Biochemist: The target is a bacterial 4-vinyl reductase 4VR domain-containing protein.

Target sequence: MTHVLHCHHYLTLYTQLAEDCAFLDGKKLLREVSEDAFFHILSDYYRKQGIATIADRVLIGEQYYAFSGLGQLKVACAGAGGGEVELLTSHLDAGWIRKFGKRDQAVNYVTCGYVTALFAAVFGLKPRSFSANEVASIVAGAERSRFEVVAN

Starting binder: QSWIIALTKLLFRRIFRNLFNNLGPSDILESLLEFLRELDRYRDDDDDDDEFRQEFRWLRRQFRRYMREVRDYIDDDIRRLYRRIDRLFDDLLD

Computed backbone of the complex, before any changes:
Amino acid sequence: MTHVLHCHHYLTLYTQLAEDCAFLDGKKLLREVSEDAFFHILSDYYRKQGIATIADRVLIGEQYYAFSGLGQLKVACAGAGGGEVELLTSHLDAGWIRKFGKRDQAVNYVTCGYVTALFAAVFGLKPRSFSANEVASIVAGAERSRFEVVAN
Amino acid sequence: QSWIIALTKLLFRRIFRNLFNNLGPSDILESLLEFLRELDRYRDDDDDDDEFRQEFRWLRRQFRRYMREVRDYIDDDIRRLYRRIDRLFDDLLD
Repeated sequence: MTHVLHCHHYLTLYTQLAEDCAFLDGKKLLREVSEDAFFHILSDYYRKQGIATIADRVLIGEQYYAFSGLGQLKVACAGAGGGEVELLTSHLDAGWIRKFGKRDQAVNYVTCGYVTALFAAVFGLKPRSFSANEVASIVAGAERSRFEVVAN
Repeated sequence: QSWIIALTKLLFRRIFRNLFNNLGPSDILESLLEFLRELDRYRDDDDDDDEFRQEFRWLRRQFRRYMREVRDYIDDDIRRLYRRIDRLFDDLLD
């Protein structure tokens, strides 16, 4: 539990670093490293535990987001062409608002990578098979953060 | 083991590789990239916070050596990035 609470701190720092690194396209880097890390974790778990159905894989991906201390994630729909994902709660959005206040720009670059990793792992594809765009954001005043996912 | 450790290692590896590509070859940077490759290996299932911190103390020392090597060749944007990374190490280690 203590490690879960510290994850908000690290995510805030990594997000600030990514935004400060415009010359390296730091936001893209953060999305990509997030996708790689979570794709590895989810794909290994699905393979080792024999999790075969799309429905079971999606459920585990939702549960792992909560286990990781990131918040509550729900996949509203998922298909090979993409889908939609919502954050019912978001510890990064909440922590950001507490520390810096609300703002118009989204902060969930790590979650963008998580979402694309989840879709790739669920459908047995590789990283970079999907793109995600945060189209509504808690940090910007939305009730839920929401991501549109499309196949590349 | 932990997703945060994996994310941290991959993030620093990508940042340092981009710095290498932008600022040219450096023995110190090559050593940092090799060290980060070795950290990609899985460790025991139990996380040890002190072991994680020791690895990052070493990484910070090498990063500071690299900053000294290149300080006369970097602009204000890169210098601001280095200060942000060094502060990140403070927060990670304290």

Structural biologist: Every structure and binding outcome here is a prediction, and none is a measurement.

Biochemist: Take W to Y at position 3 and L to M at 81. In the binder's first helix, W3 lies against target C7, L11, F38, S68 and L70, hydrogen-bonding to S68's backbone. In its fourth, L81 touches target C21 and F23. Do these mutations reduce affinity?

Structural biologist: No, predicted affinity is about the same, so the parent sequence stays. Y3 loses target L70 and the hydrogen bond, and M81 makes no lasting contact. A smaller aromatic ring apparently suffices at 3.

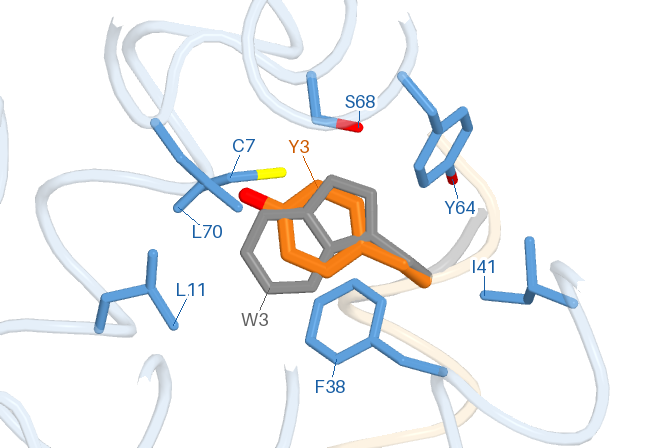
W to Y at 3 beside target C7, F38, S68 and L70, with the old side chain gray, the new orange and target residues blue. Only one of the repeated predictions is pictured each time, with dashes for its possible hydrogen bonds; only those that persist from model to model count as bonds in the text.

Biochemist: What do you anticipate from Y to S at 42, L to F at 81 and L to V at 92? Y42 is in a loop off the interface, L81 touches target C21 and F23, and L92 meets target Y10.

Structural biologist: Essentially no predicted change, and we keep the parent. F81 additionally reaches target L17 and L24, while V92 retains Y10. More contact needn't mean a better design.

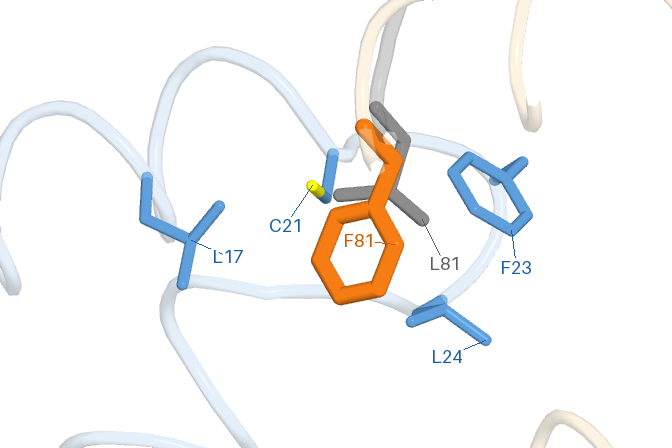
L to F at 81, with target L17, C21, F23 and L24.

Biochemist: In helix 1, L7 touches target Y14, V33, S34 and V110; L10 touches target V33, D36 and A37; and L11 touches target Y14, L30 and V33. How do L to M at 7 and 11, with L to Y at 10, alter recognition?

Structural biologist: Predicted recognition worsens, with no reliable bound arrangement. Flexible methionines and a bulky tyrosine may fit this largely hydrophobic surface poorly.

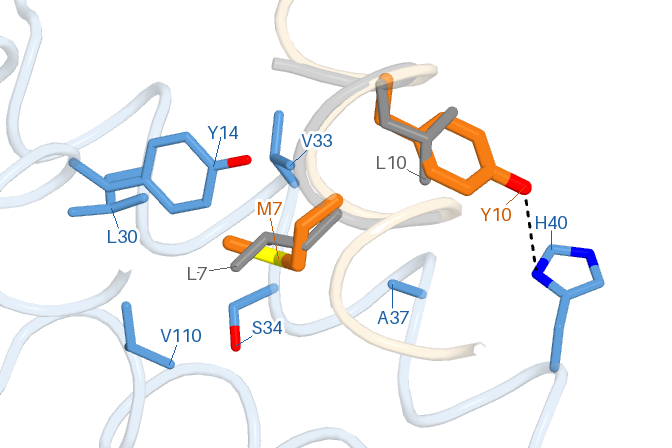
L to M at 7 and L to Y at 10, near target Y14, V33 and A37.

Biochemist: R14 lies on target L29 and V33 and salt-bridges to E32, near the like-charged R128. D77 grazes target F23, which L81 also touches. Should I worry about R to H at 14, D to E at 77 and L to I at 81?

Structural biologist: Yes, binding is predicted to worsen, and the binder's placement is uncertain. Histidine, shorter and mostly neutral, may forfeit the salt bridge, though the other mutations could contribute.

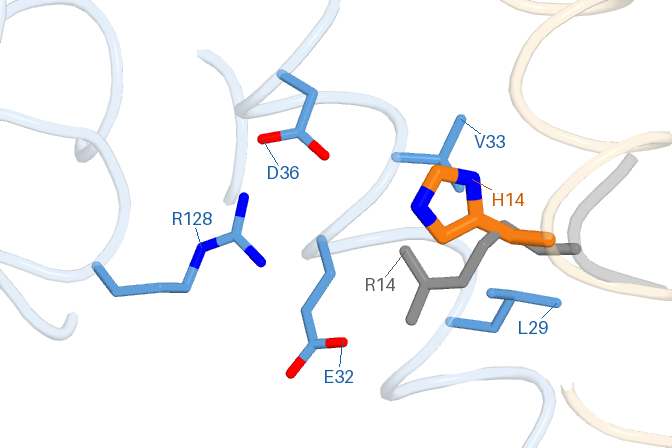
R to H at 14, with target L29, E32, V33 and R128.

Biochemist: Would L to E at 11, I to V at 78 and D to S at 91 loosen the grip? L11 sits against target Y14, L30 and V33, I78 against target F23, and D91 against target L13.

Structural biologist: Yes, the modelled grip loosens greatly, leaving no trustworthy pose. I suspect the cost of burying glutamate's charge among hydrophobic side chains.

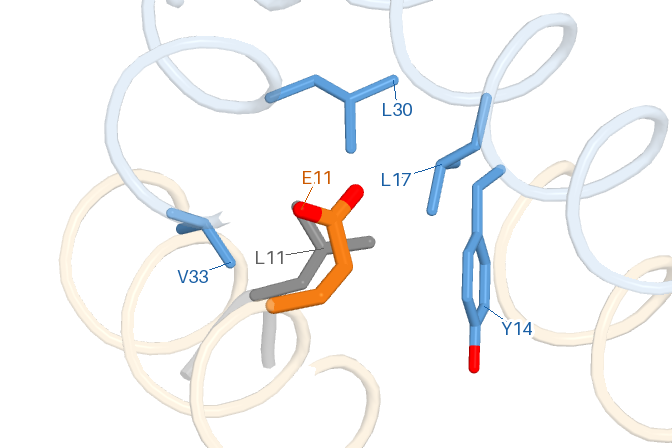
L to E at 11, with target Y14, L17, L30 and V33.

Biochemist: Do L to I at 7 and N to F at 18 reduce affinity? L7 contacts target Y14, V33, S34 and V110, and N18, further along helix 1, contacts target L24.

Structural biologist: No, predicted affinity rises sharply, and this becomes the parent sequence. I7 contacts target Y14, S34 and F38, while F18 covers F23 and L24. A ring plausibly suits that greasy loop better than an amide, but either mutation could be responsible.

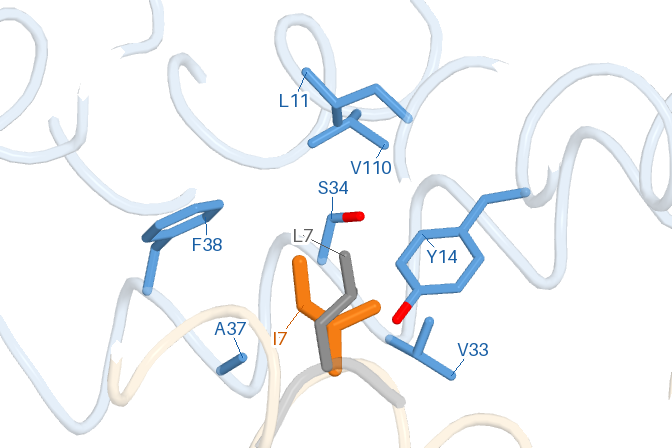
L to I at 7, with target Y14, S34 and F38.

Biochemist: What would you expect from Q to M at 1 and D to H at 91? Q1 has no stable contact. D91 now touches target H9, Y10 and L13, hydrogen-bonding to H9 and, through its backbone, Y10.

Structural biologist: A predicted decline. The binder shifts, and neither new residue settles against the target. Losing the contacts at 91 may be the cost.

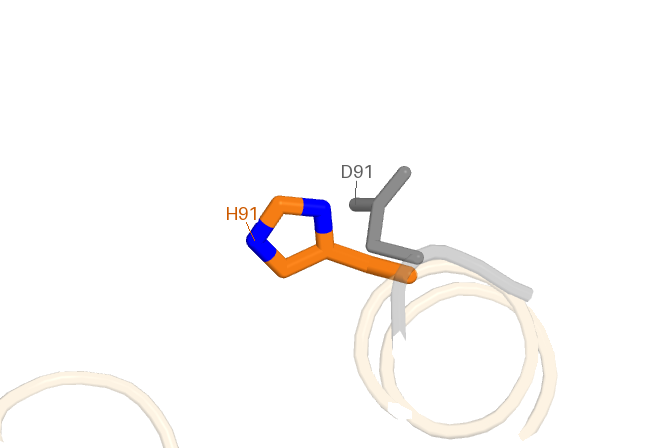
D to H at 91, with the parent superimposed on the variant's pose and no target residue near enough to draw.

Biochemist: How does recognition respond to Q to M at 1, E to L at 55 and I to E at 78? Only I78 has a stable contact, with target F23.

Structural biologist: It worsens in the prediction, and the pose moves. E78 leaves target F23, perhaps because a charge suits that ring poorly. However, M1 appears in both shifted designs and could share the blame.

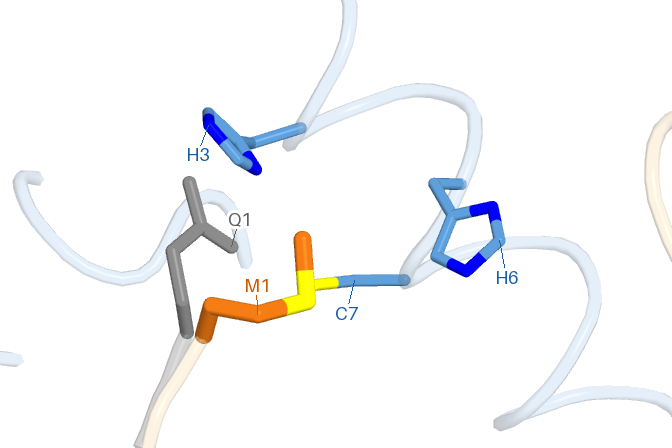
Q to M at 1, with target H3, H6 and C7.

Biochemist: Could S to P at 2 and D to S at 77 wreck binding? S2, at the start of helix 1, has no regular partner, and D77 rests on target F23.

Structural biologist: Yes, predicted binding is far worse, with no convincing pose. The contacts don't explain so large a drop.

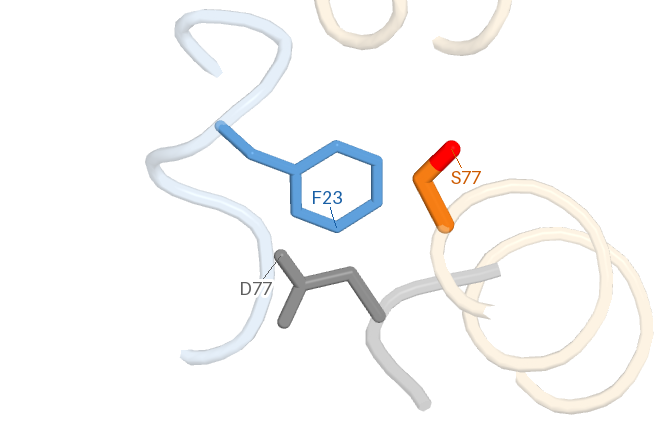
D to S at 77 near target F23, with the variant superimposed on the parent's pose.

Biochemist: Would R to Y at 14, D to L at 77 and D to E at 91 cost grip? R14 pairs with target E32, D77 touches target F23, and D91 hydrogen-bonds to target H9.

Structural biologist: Yes, the computed grip is far weaker, and no dependable complex emerges. Tyrosine cannot replace the salt bridge, though both designs lacking R14 also change D77, so the cause is unresolved.

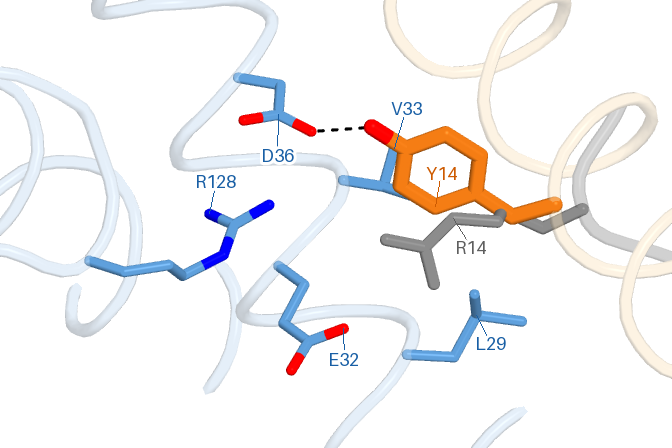
R to Y at 14, with target L29, E32, V33 and R128.

Biochemist: In helix 4, Y82 has no stable contact, D91 engages target H9, Y10 and L13, and L92 only brushes target Y10. Do Y to F at 82, D to L at 91 and L to A at 92 lower affinity?

Structural biologist: No, they greatly raise predicted affinity, giving a new parent sequence. L91 lies against target H9 and Y10, and the backbones of L91 and A92 both hydrogen-bond to Y10. Hydrophobic packing beside a small neighbour may seat the helix end better, so aspartate's bond to H9 looks dispensable.

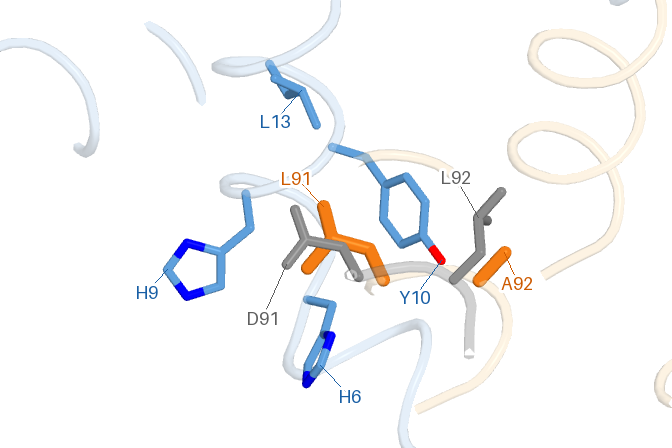
D to L at 91 and L to A at 92, with target H6, H9, Y10 and L13.

Biochemist: What do you anticipate from L to I at 10, L to R at 11 and L to N at 88? L10 contacts target V33, D36 and A37; L11 contacts target Y14, L29 and V33; and L88 contacts target L13 and Y14.

Structural biologist: A steep predicted decline, without a credible pose. Charged and polar groups around target Y14 probably disrupt the hydrophobic centre of the interface.

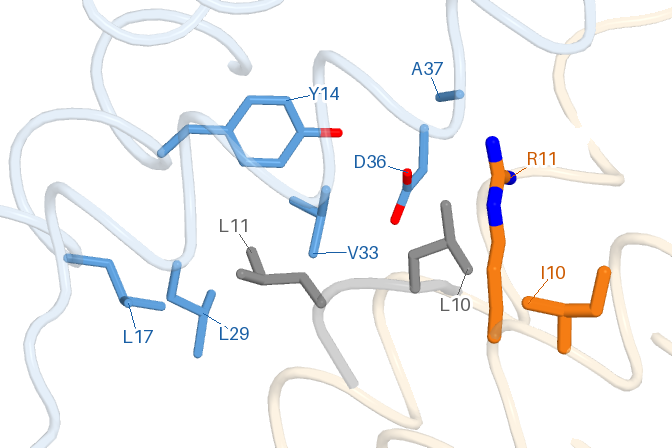
L to R at 11 and L to I at 10 near target Y14, V33 and A37, with the variant superimposed on the parent's pose.

Biochemist: How do Q to S at 1, A to I at 6 and R to H at 84 affect recognition? Q1 now touches target H3, and A6 skims target A37. R84 contacts target Q16 and L17 and salt-bridges to D20.

Structural biologist: Predicted recognition improves, and this becomes the parent. S1 lets go of the target, I6 reaches target A37 and I41, and H84 lies against Q16, L17 and D20, hydrogen-bonding to D20. Isoleucine may fill space that alanine leaves empty, though its contribution isn't isolated.

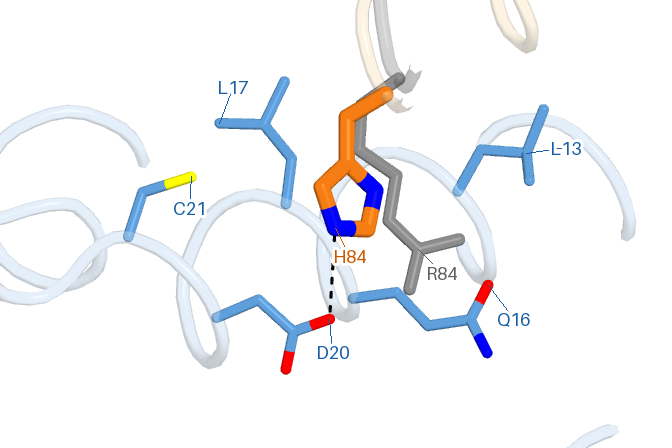
R to H at 84, with target Q16, L17 and D20.

Biochemist: Should R to Q at 60 and Y to R at 73 worry me? Both sit in helix 3, without steady target contacts.

Structural biologist: No, they seem to leave predicted binding alone, probably because both stay off the interface. The parent stands.

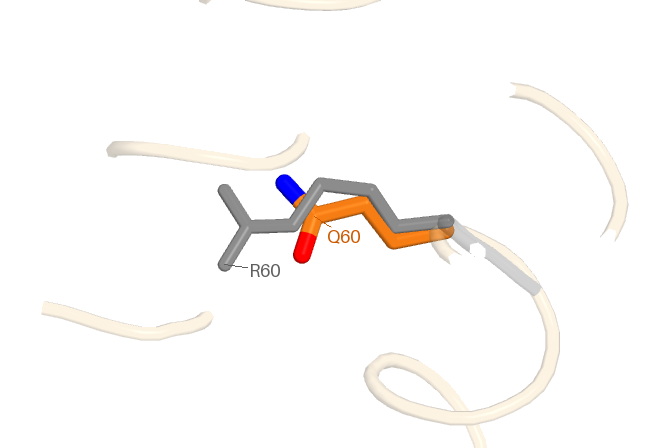
R to Q at 60, with no target residue near enough to draw.

Biochemist: Would I to P at 4, D to E at 40 and R to D at 87 loosen the grip? I4 touches target C7 and Y10, with a backbone hydrogen bond to Y14. D40 is in a loop off the interface. R87 touches target L13 and hydrogen-bonds to Q16.

Structural biologist: No, the modelled grip is about the same, so the parent stays. P4 keeps target Y10 and Y14, and D87 keeps L13. The lost contacts with C7 and Q16 appear expendable.

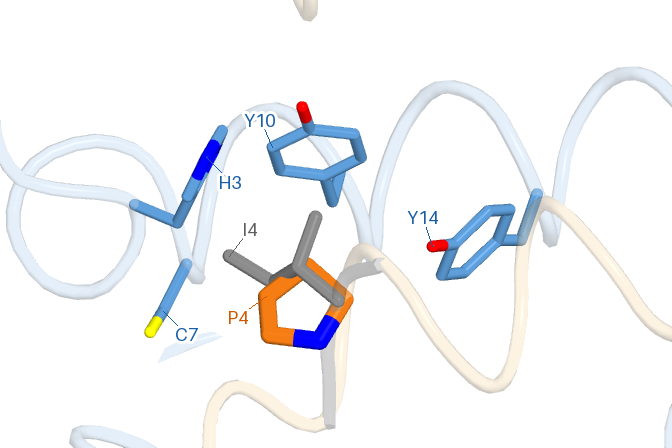
I to P at 4, with target H3, C7, Y10 and Y14.

Biochemist: Which design is best overall?

Structural biologist: The one carrying S1, I6, I7, F18, F82, H84, L91 and A92. It is predicted to bind far better than the starting binder, with a confidently modelled interface.

Its sequence: SSWIIIITKLLFRRIFRFLFNNLGPSDILESLLEFLRELDRYRDDDDDDDEFRQEFRWLRRQFRRYMREVRDYIDDDIRRLFRHIDRLFDLALD

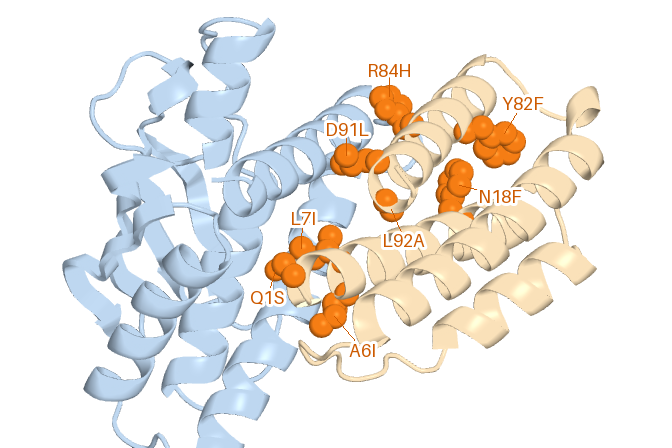
The whole final complex, with the target pale blue, the binder pale orange and side chains differing from the start as orange spheres.

Biochemist: So what does this target want?

Structural biologist: The predictions favor a mostly hydrophobic face on binder helices 1 and 4, although grouped mutations leave individual contributions uncertain. Helix 1 offers an aromatic at 3 for the pocket by target F38, isoleucines at 6 and 7 near target A37, leucines at 10 and 11 along the target's helices, and phenylalanine at 18 for target F23 and L24. Helix 4 supplies hydrophobic side chains at 78 and 81 for target F23, leucine at 88 for target Y14, and leucine and alanine at 91 and 92 for target Y10.

At the edges, the models favor R14 pairing with target E32 and H84 bonding to target D20. Avoid charges at 11 and 78 and a polar residue at 88, and be wary of replacing R14 or D77, since every design that does so is predicted to bind worse.